# Fitting a nanobody to a nucleotidyltransferase

How do you grip a surface where small hydrophobic side chains lie scattered among charged ones? A binder has to cover the greasy patches, yet offer a partner to any charge it takes out of water. That is the problem posed by this site on a nucleotidyltransferase from Microbacteriaceae.

Here is the target: MNTVTDRSATIWTDGTLPQRMYWRDRRWRVTDTPTALFGEPEYSHPLMTHSPLARIGWRFQATDENGESVVVDAVRVDNEWVIARTYQ

And here is the starting nanobody: QVQLVESGGGLVQAGGSLRLSCAASGRTSSIGVTGWFRRAPGKEREFVATILLPYGLTFYTDSVKGRFTISRDHAKNTVSLQMNSLRPEDTAVYYCAASGSGFISRREEKYAYWGQGTRVTVSA

Predicted starting complex, target first:
Amino acid sequence: MNTVTDRSATIWTDGTLPQRMYWRDRRWRVTDTPTALFGEPEYSHPLMTHSPLARIGWRFQATDENGESVVVDAVRVDNEWVIARTYQ
Amino acid sequence: QVQLVESGGGLVQAGGSLRLSCAASGRTSSIGVTGWFRRAPGKEREFVATILLPYGLTFYTDSVKGRFTISRDHAKNTVSLQMNSLRPEDTAVYYCAASGSGFISRREEKYAYWGQGTRVTVSA
């Protein structure tokens, strides 16, 4: 792959919650309380009442050095973060 | 439990196309993460492509990017791999796999459910 994707991000966490992000050649601060994202169930088990859904990432507002803000859905893929969706 | 069945394999000349399908059965309304892996003769199984629903995010190994397309048919609840511009080195048994946890990954050990495989042979 010779092309850098706009989807790739570096996200620093405090162990759990996103705090800062490097994405699209800019530095971003997380400026809200991140919301957990969960994966869809792979199947419906007849007796399953509490799905063991894994947290796959976070939705959060990020604000760059110029005060511009974006809301993103960031998803963990192996050892990487990928921006799956942007809002606004 | 999820049962996966691959179809669409066969013999094709180099430059040709094949479409593989992966049918999932079980009592689920959707499959969040489905991937394709392949094992060429004398080699270890390797990642080919994966898709994360509902986002539609796709990932491909470098050697197939631009030639293979992974997609979902919501009406049939199937995941397909469209393989174009096939080369002899694409010859392999192709496996459909699904994650048991919803994590998307290029690593085969993260996939809990596996089909039995479908053979693709690309002749020179």

The structures and binding effects are all computed, and none has been checked by experiment. Each step mutates the current lead, the best nanobody so far. Numbering is sequential along each chain, with no antibody scheme.

## CDR3 and the acidic edge

We begin in CDR3 with R107->K, which is predicted to strengthen binding. Arginine and lysine both rest against target D78, and both offer it a positive charge, so the contacts don't explain the preference. K107 goes into the current lead.

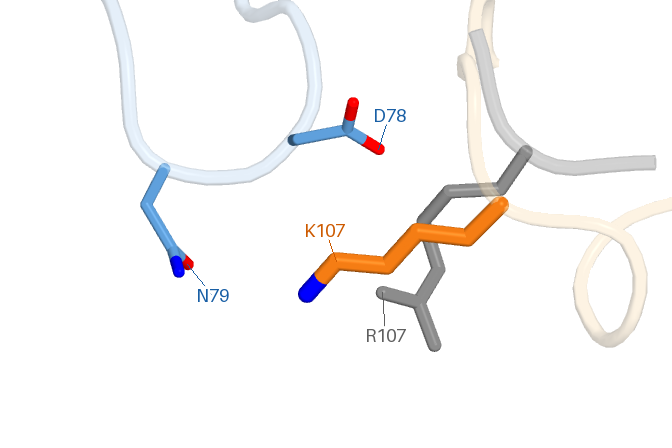
R107->K beside target D78 and N79, with the old side chain gray, the new one orange and target residues blue. In every panel, a dashed line is a polar contact in that particular model; only those that persist from model to model count as bonds in the text.

In the same loop, G102->Y/S105->N makes the nanobody far less likely to bind, by the model. Beforehand, G102 grazes target G39, L53 and I56, and S105 hydrogen-bonds to target D78. Afterward, the nanobody cannot be placed reliably. Crowding or a broken hydrogen bond could be responsible, and we keep neither mutation.

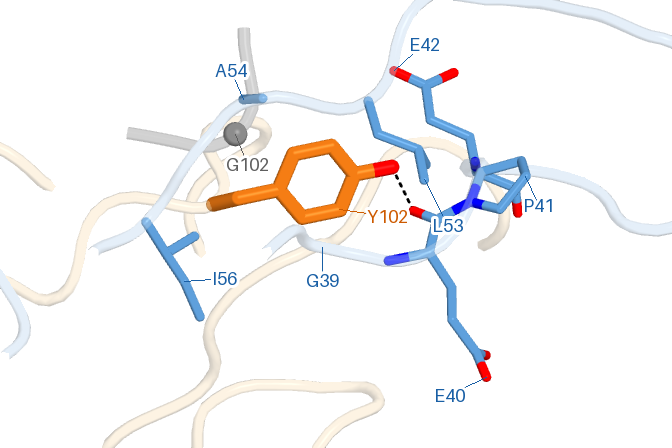
G102->Y among target G39, E40, L53 and I56.

## CDR1 and the target's loops

For S29->A, the predicted effect is neutral. The serine only brushes target P41, Y43 and S51, and alanine finds no lasting partner. The nanobody shifts, giving up contacts with target E42 and Y43 while L57 reaches target V82 and F103 reaches target I56. The trade seems even, and the lead stands.

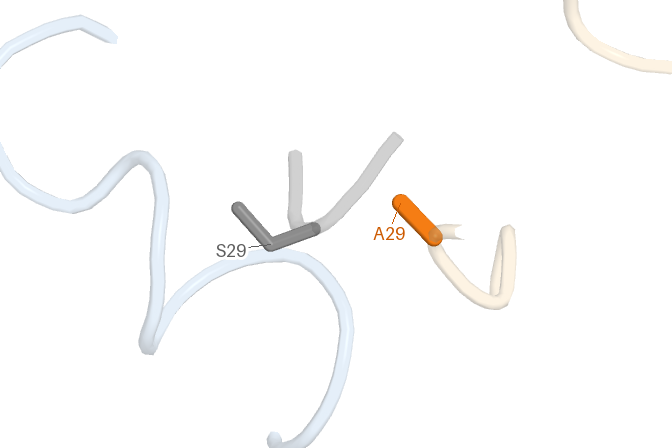
S29->A, with the old binder laid onto the new pose and no target residue near enough to draw.

Next comes G32->Y/T34->Y, predicted to weaken binding. Where glycine made only glancing contact, Y32 lies against target G39 and A54 and hydrogen-bonds to the latter's backbone. But position 34 loses its hydrogen bonds to target E42, and contacts with target Y43 go as the pose moves. The losses apparently outweigh the gain, so we drop the pair.

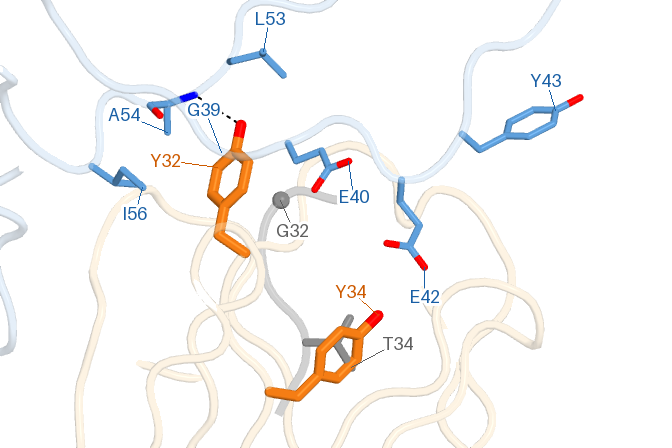
G32->Y/T34->Y near target G39, E42, Y43 and A54.

## CDR2, its neighboring loops and the target's strands

In CDR2, P54->I/G56->D is predicted to stabilize the complex. P54 leans on target E40, whereas I54 makes a backbone hydrogen bond to target R85. Position 56 has no steady partner either way.

The nanobody moves off target E42 and Y43, bringing Y55, L57 and F103 onto target V75, V82 and I56, respectively. Removing proline's ring may free the backbone for this more hydrophobic fit, though the mutations are not tested separately. Both join the lead.

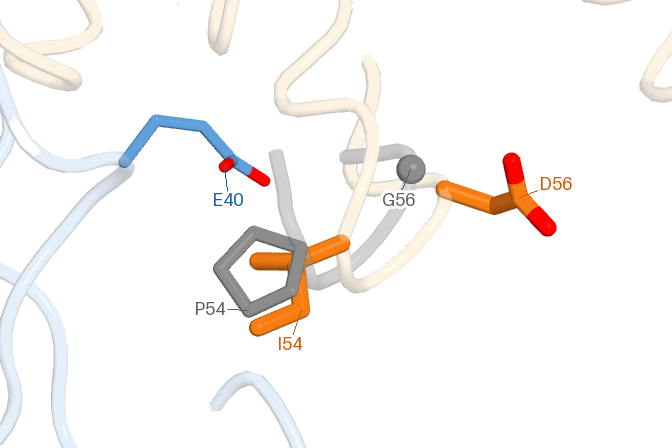
P54->I/G56->D shown with target E40.

G32->H/G100->R, spanning CDR1 and CDR3, has a negative predicted effect. H32 gains contact with target G39 and E40, while R100, like the glycine before it, only skims target E42. Meanwhile Y55 loses target V75, perhaps a more valuable contact than those gained. The lead is unchanged.

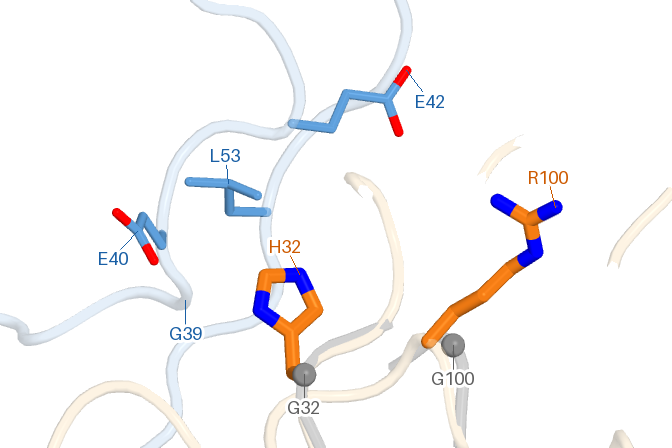
G32->H/G100->R near target G39, E40 and E42, with the old binder laid onto the new pose.

R27->Y/F59->I is predicted to be harmless, though no improvement, so it is not kept. Position 27 in CDR1 stays out of contact. In CDR2, F59 covers target V77 and V82, while the smaller isoleucine scarcely reaches that V82. L57 and T58 let go of target R7, but L57 picks up target V75, which may compensate.

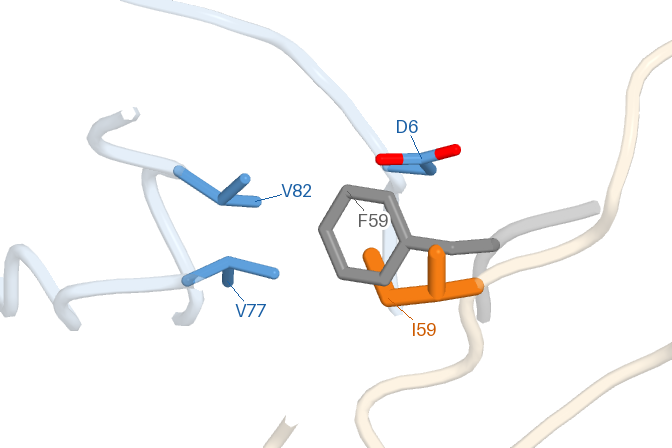
F59->I beside target D6, V77 and V82.

With G100->L/F103->D in CDR3, predicted binding is about the same. Position 100 loses only faint contacts. F103 lies across target A54, R55 and I56, and aspartate retains just a trace of the last contact. The aromatic ring therefore looks dispensable, although we stay with the current lead.

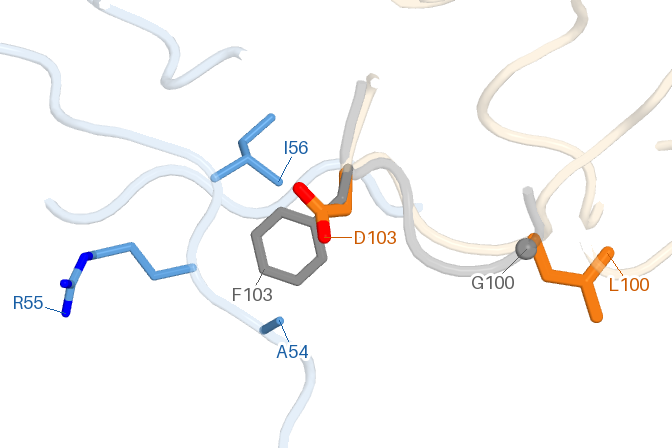
G100->L/F103->D shown with target A54, R55 and I56.

Now a single CDR2 mutation, Y55->W, which is predicted to destabilize the complex greatly. Tyrosine hydrogen-bonds to target D73 and nestles against target V75, A84 and R85. Tryptophan touches target L37, D73 and V75, but loses the hydrogen bond and the other two partners. L57 also leaves target R7 and V82, while L52 and I54 meet target G39. The larger ring probably cannot reproduce tyrosine's fit, and Y55 stays.

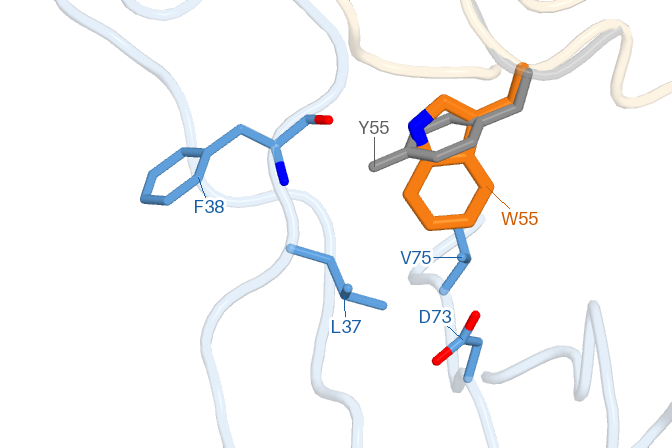
Y55->W among target L37, F38, D73 and V75, with the old binder laid onto the new pose.

The predicted effect of S30->G/G102->T is strongly negative. In the lead, S30 of CDR1 lightly touches target E40 and P41, as G102 of CDR3 does target G39 and I56. The mutant has no dependable pose, leaving no new contacts to interpret. Position 102 may need glycine's small size or flexibility, but S30->G could also contribute. We discard both.

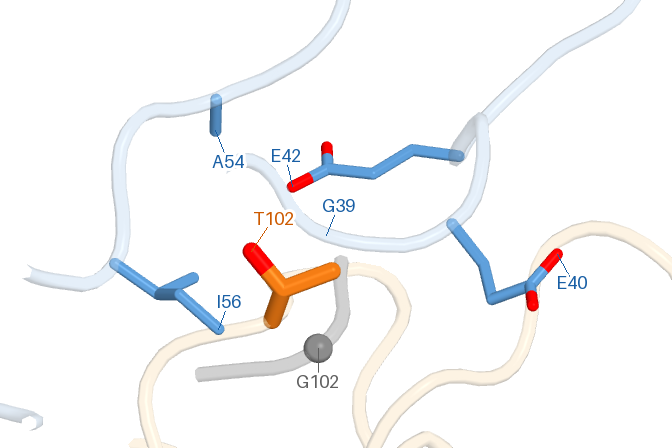
G102->T near target G39, E40, A54 and I56.

Back in CDR2, Y55->V/L57->E is predicted to be very harmful. Again, no trustworthy arrangement emerges. Valine cannot supply tyrosine's hydrogen bond to target D73. Glutamate might suit target R7, one of leucine's partners, but it also brings a charge toward the other, hydrophobic V82. Either mutation could be costly, and neither is retained.

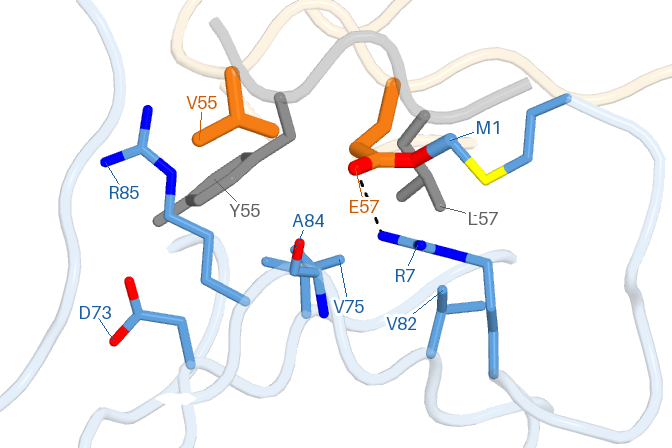
Y55->V/L57->E facing target R7, D73, V75 and V82.

I54->P/G100->R is predicted to weaken binding sharply. Proline returns to target E40, and the backbone bond to target R85 disappears, while R100 holds on to nothing. The nanobody slides back toward target E42 and Y43, losing target V75 and I56. This supports the idea that proline favors a poorer pose, though arginine may share the blame. We keep the lead.

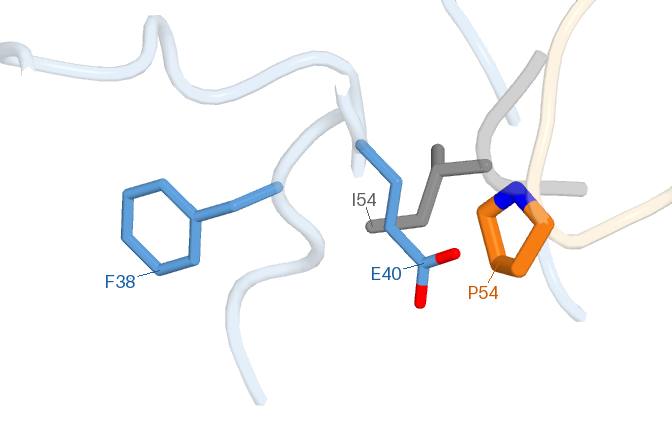
I54->P beside target F38 and E40, with the old binder laid onto the new pose.

## CDR3 and its neighbors across the site

By the model, R27->S/G102->D leaves the nanobody less likely to bind. Position 27 remains uninvolved. D102 engages target G39 and E40 more closely than glycine does, with hydrogen bonds to the latter's backbone, and K110 forms a salt bridge with target E42. Yet the shifted pose pulls Y55 off target V75 and breaks its bond to target D73, along with that of T58 to target R7. Those CDR2 contacts seem to matter more, and the pair is set aside.

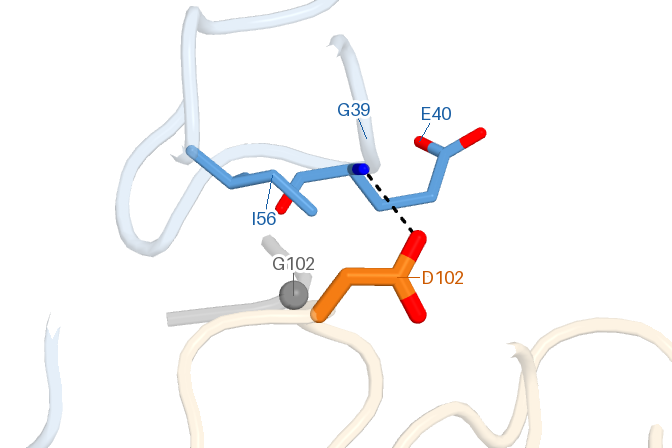
G102->D beside target G39, E40 and I56.

L53->F/F103->I is predicted to be helpful. Binder position 53, in CDR2, has no steady target contact before or after. I103 keeps target A54 but releases target R55 and I56, and S101 gains a backbone-to-backbone hydrogen bond with that same alanine. A smaller side chain may let the backbones meet, or F53 may act indirectly. Both mutations are carried forward.

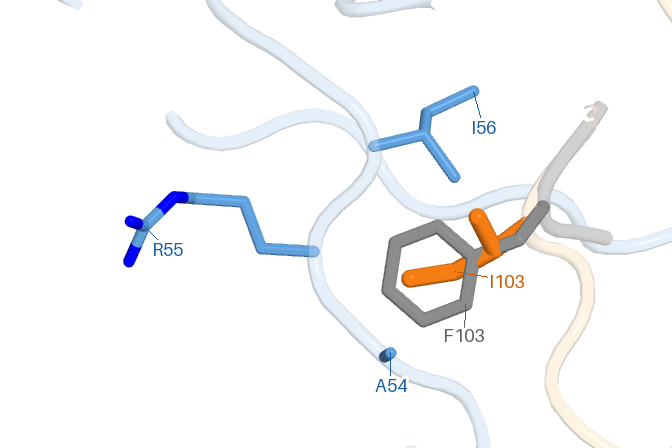
F103->I against target A54, R55 and I56.

For Y55->Q/K107->H, the prediction is a much less stable complex. Glutamine preserves the hydrogen bond to target D73 but loses target V75. Around it, I54 loses its bond to target R85, and L57 trades target R7 and V82 for A84. H107 still rests on target D78, though histidine is usually uncharged and may attract it less. A hydrogen bond at position 55 may not suffice without the ring. The lead stands.

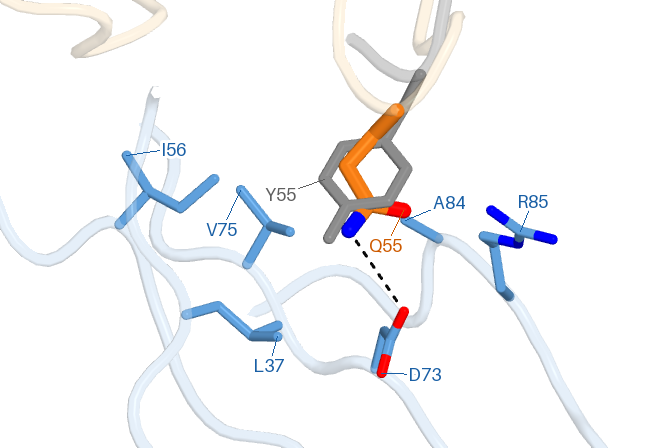
Y55->Q among target D73, V75, A84 and R85.

S30->D/S105->H is predicted to weaken binding greatly. D30, in CDR1, gains only a faint touch on target L53. Histidine loses serine's hydrogen bond to target D78. As the pose shifts, I104 gains a backbone bond to that aspartate, but K107 leaves it and I54 loses its bond to target R85. Histidine may be too bulky here, and we keep neither mutation.

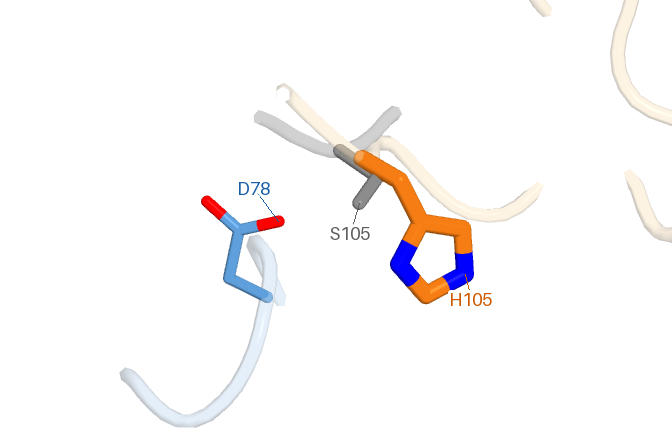
S105->H next to target D78.

## What this target wants

The best design carries L53->F/P54->I/G56->D/F103->I/R107->K. By the model it is far more likely to bind than the starting nanobody, and its interface is predicted with confidence.

Its sequence is: QVQLVESGGGLVQAGGSLRLSCAASGRTSSIGVTGWFRRAPGKEREFVATILFIYDLTFYTDSVKGRFTISRDHAKNTVSLQMNSLRPEDTAVYYCAASGSGIISRKEEKYAYWGQGTRVTVSA

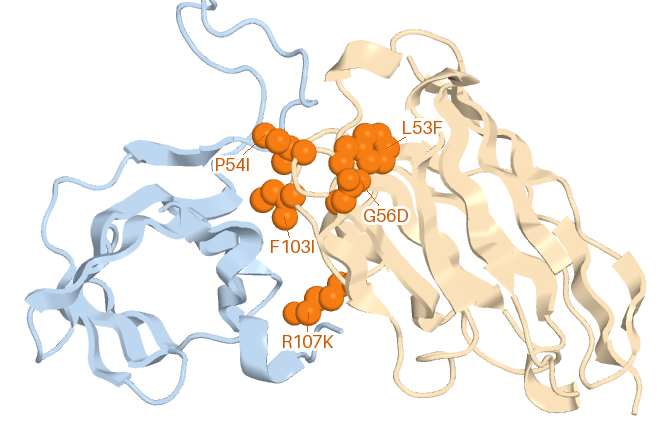
The whole final complex, with the target pale blue, the binder pale orange and side chains that differ from the start as orange spheres.

The predictions favor a CDR2 seated on the target's strands. That means tyrosine at 55, pairing a hydrogen bond to target D73 with a ring against target V75, A84 and R85. It also means hydrophobic side chains at 57 and 59 near target V82, and backbone hydrogen bonds from I54 and T58 to target R85 and R7.

In CDR3, they favor glycine at 102, isoleucine at 103 beside target A54, and a small hydrogen-bonding serine at 105 for target D78. Positive charges complete this edge, with R106 forming salt bridges to target D78 and E80, and lysine preferred over arginine at 107.

They argue against replacing Y55, restoring proline at 54, or enlarging 102 or 105, although most of that evidence comes from paired mutations. They also discourage gaining contacts on the target's G39 to Y43 stretch at the cost of CDR2's hold on the strands.